Side-chain preferences of a nanobody modelled against ribosomal protein uS11c

A tryptophan on a β-strand was the most distinctive residue of the site studied on uS11c, a small ribosomal subunit protein from Halimedineae. All structures and binding effects described here were inferred by computation, and none was observed experimentally.

The target sequence, possibly a single domain of the protein, was: MKNLNILVIHIKATFNNTILTLTNKRGQVLIWVSAGSCGFKGTKKGTAFAAKKVVEIFQKKSNDYFVRCQKIQIFVSGIGPGRGKTLRGLNFQKLKKLILIREMTKIPHNGCRPPRKRRL

The starting nanobody, numbered sequentially rather than by an antibody scheme, was: QVQLQESGGGLVQAGGSLRLSCVASGRITDKDRMVWFRQAPGKERKFVAAILGGNAKYAESVKGRFTISRDNAKNTVHLQMNSLKPEDTAVYYCHSEHIGSEPEYWGKGTQVTVSS

Co-folded model of the target and the binder:
């Protein structure tokens, strides 16, 4: 089984920033893009507009990996404005290879833990 | 909780060098994005350099002069600053965030002053 058989896209979208990271299944970082690395500054880094740019650059840099891999997983964390933009942008191009979207956000709720992560 | 403590700042003449260190109280792995920011008086905090895994990125104003590195065994990140200019004068902050969790951590900062 090859190291590029499964890739993981880590989405972290907070009110302060959006960052996308591509790893193999062992956790080794292959590519990362953040709103700051795309030129956004200050409070603009947490905007949906910045997240759209992050997704565009991330897809361009990651395309060769996406073509060669067999399966893609998405781990998503954060409730910032960029969350929806990144999820929709990534799913459009990788629906066939996407096997899992996992919710990683910790959501405080009067002593309750977040629901278990779902699978597709 | 991770606490970050910067050290290595000081006063240096233009053209000189400084090495900043940032020690974390908790474990740092290749999935932790470590960033240096700087803030001059009256200005917004600006990105300087970041490292995630083995991949480093730099602000254009410091590229070729500054090098970010990490030592995960010592929970430490370094910023080697060469060919310093008066424009590099600022408080330098260390920042940490994991790629898969929301908490972000900031150090208290260390002053770097570059004189002519």
């Amino acid at each position: 089984m090859k190291n590029l058989n499964i890739l993981v896209i880590h989405i972290k979208a907070t009110f302060n920033n959006t960052i996308l990271t591509l790893t193999n299944k062992r956790g080794q970082v292959l590519i990362w893009v953040s709103a700051g690395s795309c030129g956004f500054k200050g409070t603009k880094k947490g905007t949906a507009f910045a997240a759209k740019k992050v997704v565009e650059i991330f897809q361009k840099k990651s395309n060769d990996y996406f073509v060669r891999c067999q399966k893609i997983q998405i781990f998503v964390s954060g409730i910032g404005p960029g969350r929806g933009k990144t999820l929709r942008g990534l799913n459009f191009q990788k629906l066939k290879k996407l096997i899992l979207i996992r919710e990683m956000t910790k959501i405080p709720h009067n002593g309750c833990r977040p629901p278990r992560k779902r699978r597709l | 909780q991770v606490q970050l403590q910067e050290s290595g700042g000081g006063l240096v003449q233009a053209g000189g060098s400084l090495r900043l260190s940032c020690v974390a109280s908790g474990r740092i792995t290749d999935k932790d994005r470590m960033v240096w920011f700087r803030q001059a008086p009256g200005k917004e905090r600006k990105f300087v350099a970041a490292i995630l895994g083995g991949n480093a990125k730099y602000a254009e104003s410091v590229k070729g002069r500054f090098t970010i590195s990490r030592d995960n065994a010592k929970n430490t990140v370094h910023l080697q600053m060469n060919s310093l200019k008066p424009e590099d004068t600022a408080v330098y902050y260390c920042h940490s965030e994991h790629i898969g969790s929301e908490p972000e951590y900031w150090g208290k900062g260390t002053q770097v002053t570059v004189s002519s």

In the starting model, the nanobody's CDR1 and CDR2 loops gathered around that tryptophan, Trp32, while CDR3 lay against the target's His10, Lys12 and Thr21. Each mutant carried one substitution and was compared with the baseline, the best design up to that point.

The first mutant had lysine in place of His98, a CDR3 residue with a backbone hydrogen bond to the target's Lys12. For this variant, the predicted strength of binding shrank. Lys98 only grazed Lys12, and the binder lost the contact of Leu52 with target Thr21 and the hydrogen bond from Glu102 to the backbone of target Ile79. An added positive charge may have been unwelcome on so basic a target.

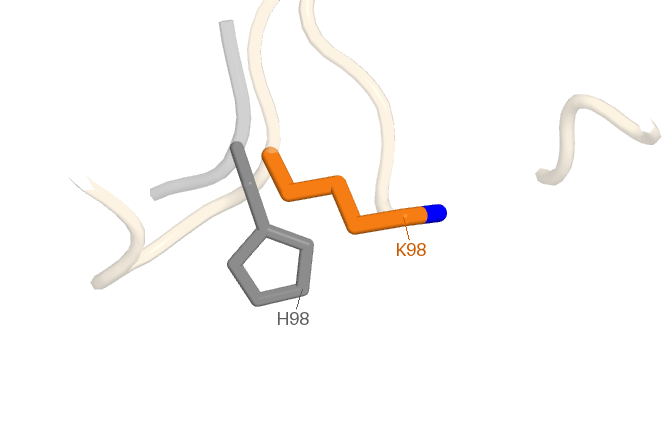
Lysine in place of His98, with the old side chain gray and the new one orange; target residues, blue in these close-ups, are too distant to appear here. Here and below, any dashes link polar atoms that lie close in one sampled model; the discussion ignores those that don't recur across predictions.

Methionine was next tried in place of Leu52, which lay in CDR2 against the target's Thr21, Val29 and Trp32. When it was introduced, the modelled complex was weaker. Met52 reached the same residues, although the binder's Glu102 again lost its bond to target Ile79. This largely nonpolar patch probably suited compact, branched leucine better than a longer, flexible chain.

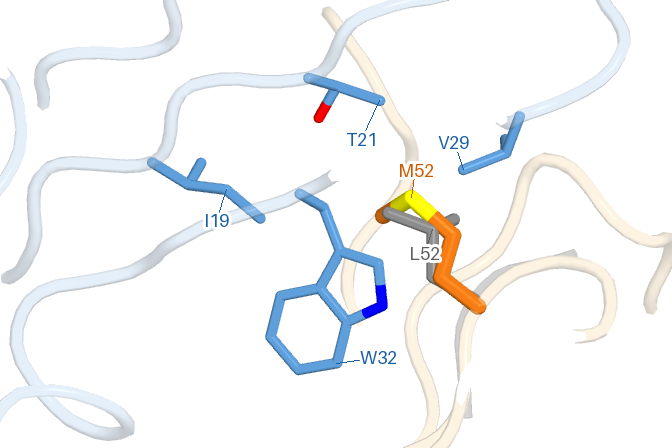
Methionine in place of Leu52, with target Ile19, Thr21, Val29 and Trp32.

Another mutant had valine in place of Ile99, a CDR3 residue resting on the target's His10 and Thr21. The model suggested that this hindered recognition of the target. Val99 kept Thr21 but lost His10, presumably because it was a carbon shorter. Elsewhere, the binder's Asn55 settled against target Trp32, and Glu102 lost its hydrogen bond.

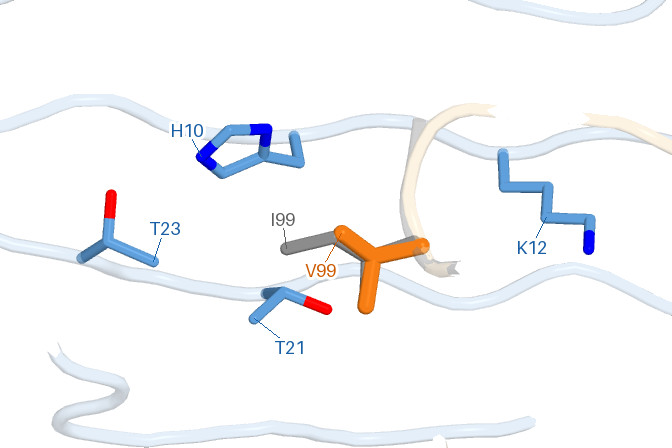
Valine in place of Ile99, with target His10, Lys12, Thr21 and Thr23.

Valine was also placed at Gly100 of CDR3, which only brushed the target's Ser77 and Met104. Owing to this substitution, the complex was predicted to weaken. Val100 made a backbone hydrogen bond to Ser77, but the binder's Arg33, Leu52 and Glu102 drew away from target Ile19, Thr21 and Gly78, respectively. A branched residue may have restricted a loop that relied on glycine's flexibility.

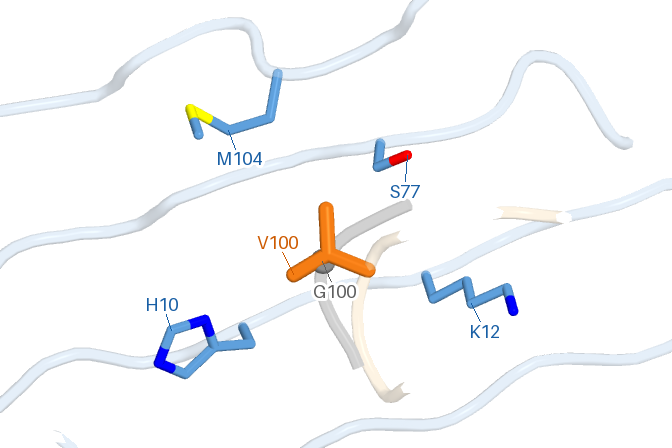
Valine in place of Gly100, with target His10, Lys12, Ser77 and Met104.

Phenylalanine was then put in place of Ser101, a CDR3 residue with a backbone hydrogen bond to the target's Lys12. For this variant, the computed strength of binding fell. The ring lay against target Ser77, Gly78, Thr105 and Lys106, and the bond to Lys12 passed to the binder's Gly100. Neighbouring Glu102 lost its hold on target Gly78 and Ile79, suggesting that in this setting the ring was accommodated at the loop's expense.

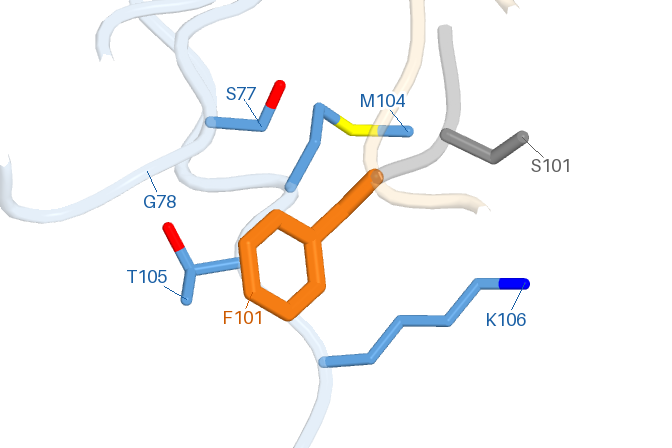
Phenylalanine in place of Ser101, with target Ser77, Gly78, Met104, Thr105 and Lys106.

The next mutant had tyrosine in place of Leu52, the CDR2 residue touching the target's Thr21, Val29 and Trp32. With tyrosine introduced, the predicted complex was far weaker, and no reliable binding arrangement emerged. Together with the methionine result, this suggested a space fitted to leucine, with little room for an aromatic ring.

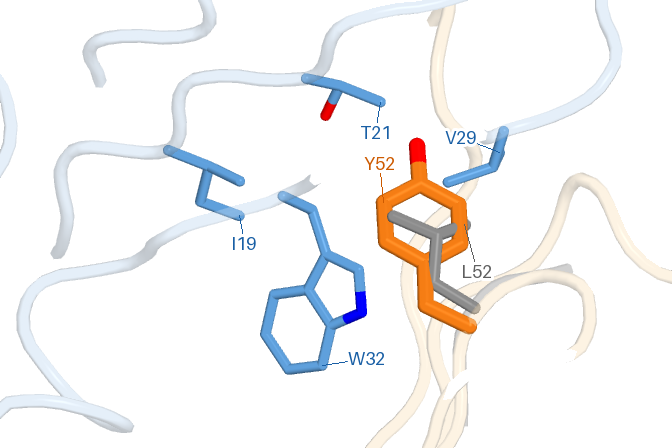
Tyrosine in place of Leu52, with target Ile19, Thr21, Val29 and Trp32.

Leucine was tried in place of Glu102, which in CDR3 touched the target's Thr14 and Gly78 and hydrogen-bonded to the backbone of Ile79. The model suggested that this enhanced recognition, and the mutant became the baseline. Leu102 gave up those contacts and lay against target Ser77 instead. Glutamate's hydrogen bond may not have repaid the cost of stripping water from its charge, a cost that leucine avoided.

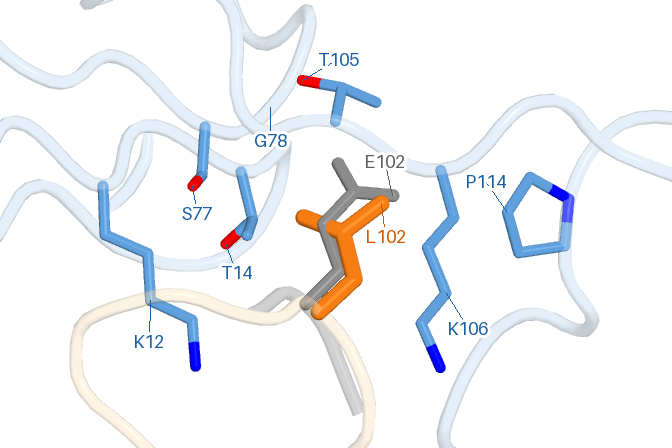
Leucine in place of Glu102, with target residues including Lys12, Thr14, Ser77 and Gly78.

On this baseline, methionine was put in place of Lys57, a CDR2 residue that hydrogen-bonded to the backbone of the target's Trp32 and lay against Trp32 and Ser37. Owing to the substitution, the modelled complex weakened sharply, and the nanobody could not be placed with confidence. Methionine resembled lysine in length but lacked its amino group, pointing to the hydrogen bond as a likely anchor.

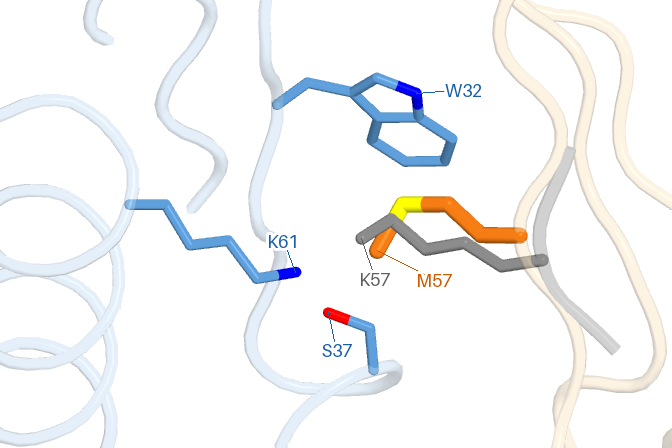
Methionine in place of Lys57, with target Trp32, Ser37 and Lys61.

A further mutant had glutamate in place of Tyr105, a CDR3 residue without persistent contact with the target. For this variant, the predicted strength of binding dropped steeply, and the model settled on no dependable arrangement. The contacts did not explain this, although the tyrosine may have supported the shape of CDR3.

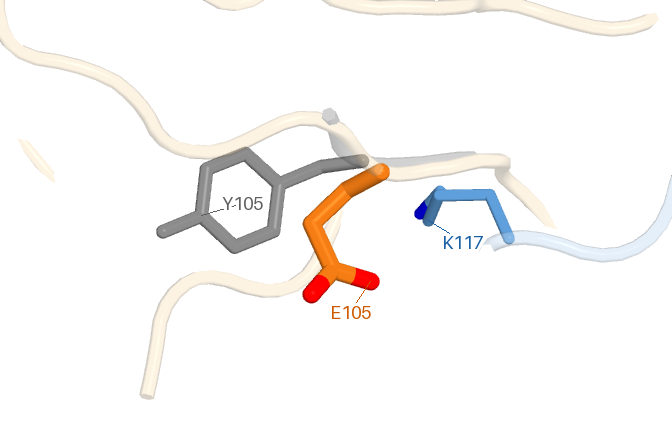
Glutamate in place of Tyr105, overlaid on the baseline pose, with target Lys117.

Arginine was tested in place of Leu102, which rested on the target's Ser77. When it was introduced, the computed complex was weaker. Arg102 and Gly100 of the binder formed backbone hydrogen bonds to target Lys12, while Ser101 lost its own and the salt bridge from Glu97 became a simple contact. A positive side chain may have disturbed the arrangement around that lysine.

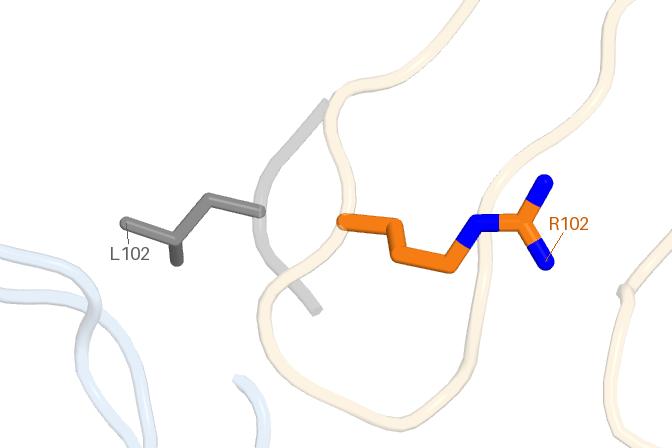
Arginine in place of Leu102, with the previous binder overlaid on the new pose and no target residue near enough to draw.

Asparagine was then put in place of Ile99, which bridged the target's His10 and Thr21. The model suggested that this severely hindered recognition, yielding no trustworthy pose. A short polar amide was probably a poor replacement for hydrocarbon lying against the face of the target's strands.

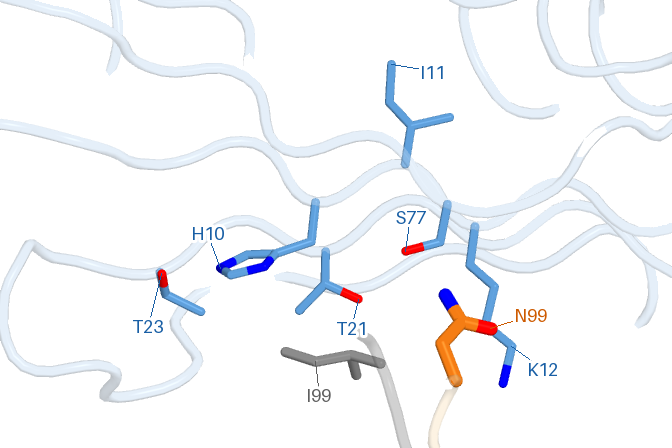
Asparagine in place of Ile99, overlaid on the baseline pose, with target residues including His10, Lys12 and Thr21.

The following mutant had asparagine in place of Lys57, the binder residue that touched the target's Trp32 and Ser37 and bonded to the Trp32 backbone. Owing to this change, the predicted complex weakened greatly, and its geometry was left uncertain. Asparagine could donate a hydrogen bond but was much shorter, so the position appeared to need lysine's reach as well as its charged tip.

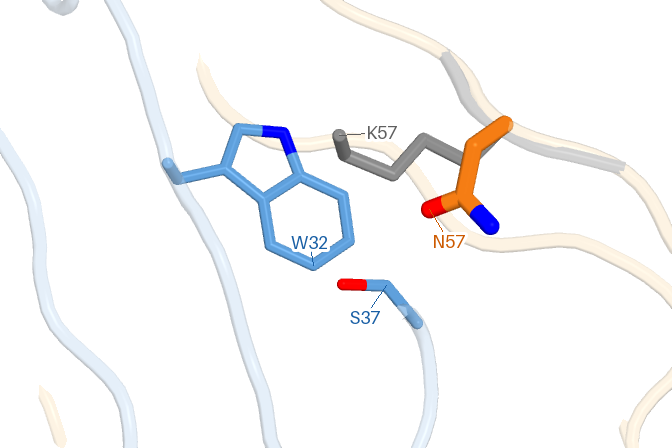
Asparagine in place of Lys57, overlaid on the baseline pose, with target Trp32 and Ser37.

Tyrosine was tried in place of Leu102, the binder's contact with target Ser77. For this variant, the expected strength of binding shrank markedly. Tyr102 left Ser77 for the target's Thr14, Gly78 and Pro108, so a broader footprint was no advantage. The contacts did not account for so large a loss, but the series suggested a preference for an uncharged side chain of moderate size.

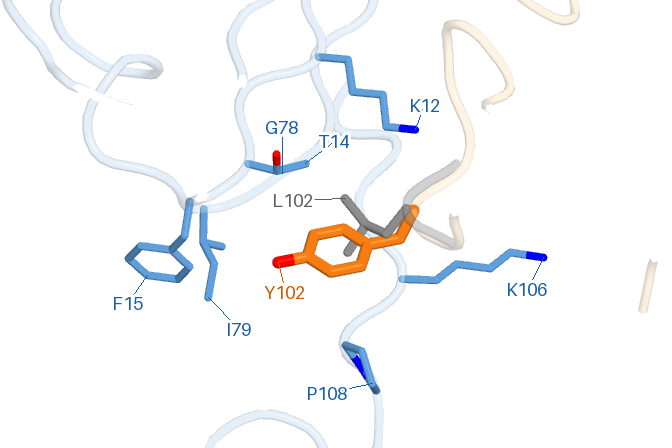
Tyrosine in place of Leu102, with target residues including Thr14, Gly78, Ile79 and Pro108.

Asparagine was next placed at Arg33, a CDR1 residue lying against the target's Ile19 and Trp32. When it was introduced, the modelled complex was much weaker, with no well-defined placement of the nanobody. Arginine had probably covered these hydrophobic residues with its hydrocarbon stem, which asparagine could not supply.

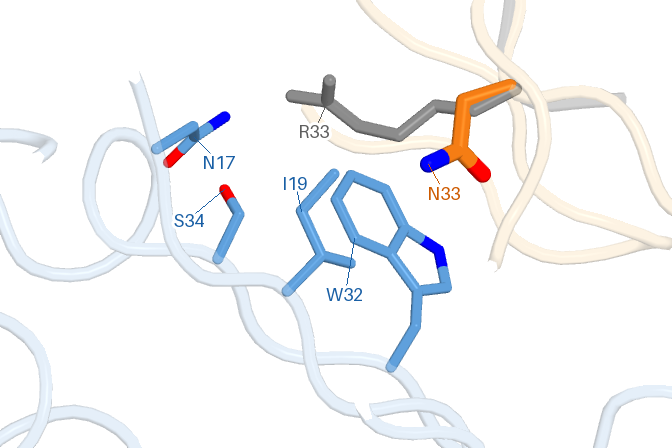
Asparagine in place of Arg33, overlaid on the baseline pose, with target Asn17, Ile19, Trp32 and Ser34.

Another mutant had valine in place of Asn55, a CDR2 residue that touched the target's Trp32 and formed a backbone hydrogen bond with it. The model suggested that valine improved recognition, and it was carried forward alongside Leu102. Val55 kept both interactions, though the binder's Lys57 no longer touched target Ser37. A main-chain bond did not require the amide, and a nonpolar side chain was plausibly a better neighbour for tryptophan.

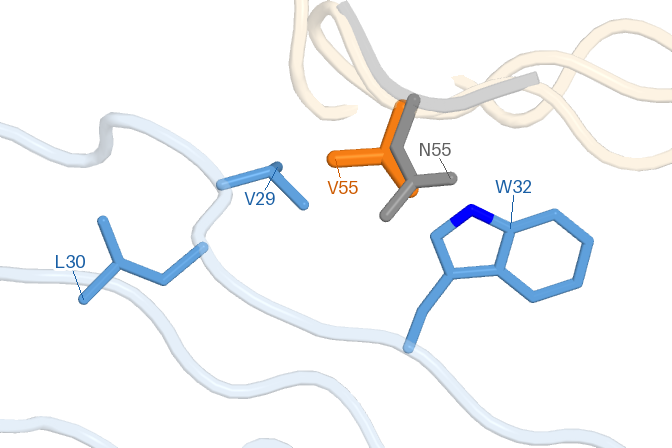
Valine in place of Asn55, with target Val29, Leu30 and Trp32.

Leucine was then put in place of Arg33, which covered the target's Ile19 and Trp32. Owing to this substitution, the predicted complex strengthened, and Leu33 joined the baseline. It retained both contacts, while the binder's Val55 gained target Val29 and Glu97 hydrogen-bonded to target Asn17. The gain came despite the binder's Lys31 leaving target Gly27 and framework Lys46 approaching the like-charged target Lys41. Given the asparagine result, this position seemed to need hydrocarbon bulk rather than charge.

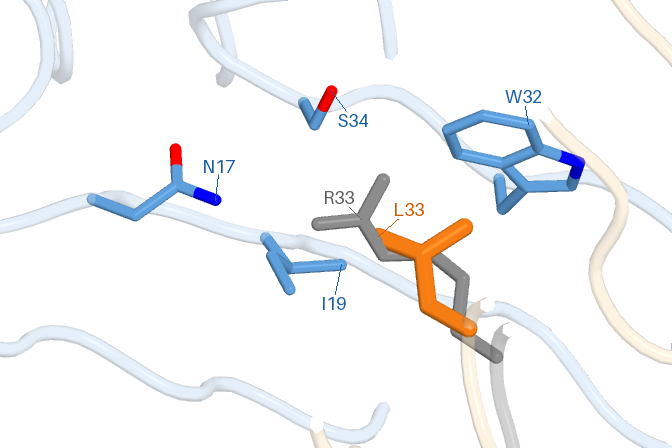
Leucine in place of Arg33, with target Asn17, Ile19, Trp32 and Ser34.

Leucine was also tested in place of Ile99, the CDR3 residue on the target's His10 and Thr21. For this variant, the computed strength of binding declined substantially. Leu99 touched the same residues, but the binder's Gly100 lost a backbone hydrogen bond to target Ser77 that the baseline had acquired. Since valine shared isoleucine's branching and leucine its size, the position probably required both properties.

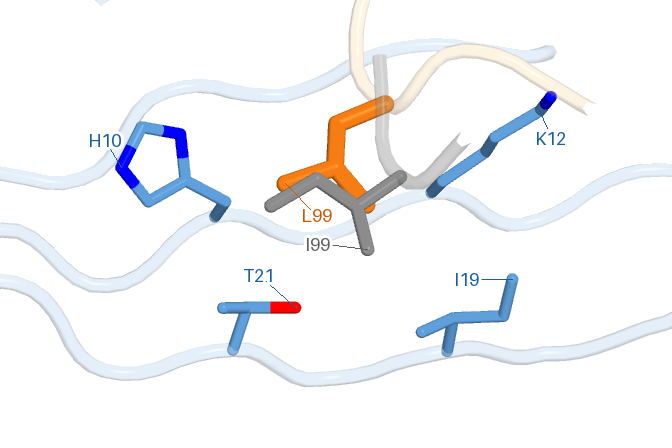
Leucine in place of Ile99, with target His10, Lys12, Ile19 and Thr21.

Phenylalanine was tried in place of Lys31, a CDR1 residue that by then only skimmed the target's His10 and Gly27. When it was introduced, the predicted complex was little different, and the baseline was retained. Phe31 lay against target His10, Thr23 and Gly27, but this patch may have been too exposed to reward extra contact.

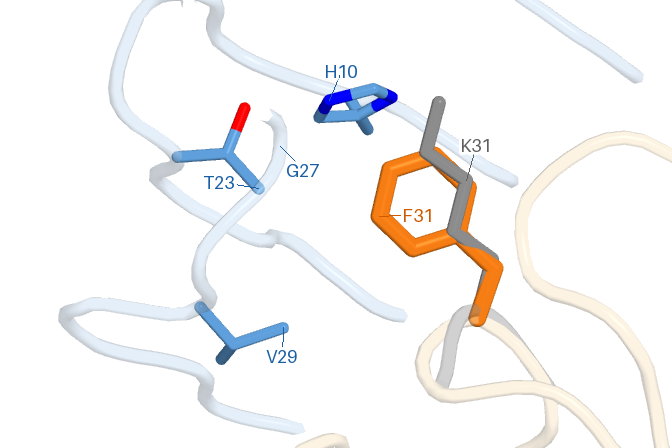
Phenylalanine in place of Lys31, with target His10, Thr23, Gly27 and Val29.

Phenylalanine in place of Ser101, whose backbone bonded to the target's Lys12, was examined again, now alongside Leu33, Val55 and Leu102. The model suggested that it scarcely affected recognition, and serine was kept. Phe101 preserved the backbone bond without the ring contacts seen earlier, and the binder's Glu97 gained packing against Lys12. The earlier penalty thus seemed to depend on the surrounding sequence, possibly on Glu102, although no mutant isolated that link.

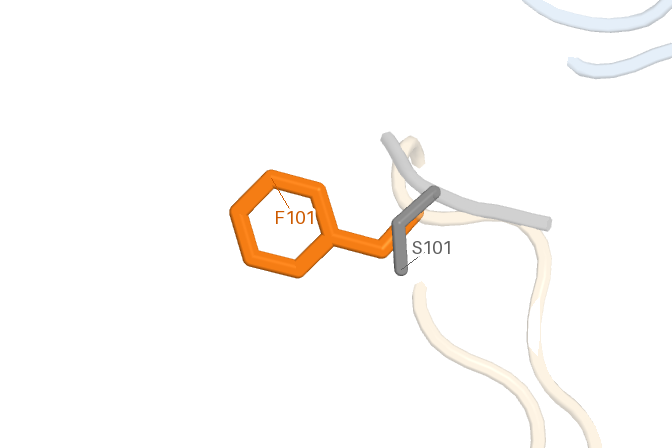
Phenylalanine in place of Ser101 on the later baseline, with no target residue near enough to draw.

The best design overall carried leucine in place of Arg33, valine in place of Asn55 and leucine in place of Glu102. It was predicted to bind far better than the starting nanobody, and its interface was modelled with confidence.

Its sequence was: QVQLQESGGGLVQAGGSLRLSCVASGRITDKDLMVWFRQAPGKERKFVAAILGGVAKYAESVKGRFTISRDNAKNTVHLQMNSLKPEDTAVYYCHSEHIGSLPEYWGKGTQVTVSS

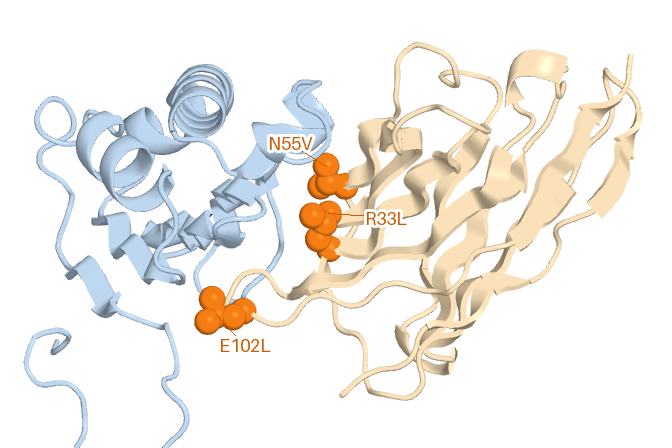
The whole final complex, with the target pale blue, the binder pale orange and the side chains that differ from the start as orange spheres.

Taken together, the predictions favored a compact nonpolar surround for the target's Trp32, Ile19 and Val29, supplied by the binder's Leu33, Ala50, Leu52 and Val55, with Lys57 reaching the Trp32 backbone. In CDR3, they favored isoleucine at 99 against target His10 and Thr21, glycine at 100 beside target Ser77, and the retention of Tyr105. Leucine was preferred at 102, although it held no steady contact in the final model. The target's Lys12 was held by a salt bridge from Glu97 and by backbone hydrogen bonds involving His98 and Ser101.

The predictions disfavored asparagine at the binder's packing positions 33 and 99, a longer or aromatic side chain at 52, either replacement tried for Lys57, and added positive charge at 98 or 102. Aromatic rings brought no computed gain at 31 or 101 and a heavy loss at 102. What the modelled target favored was aliphatic side chains of closely matched shape, set among polar anchors left intact.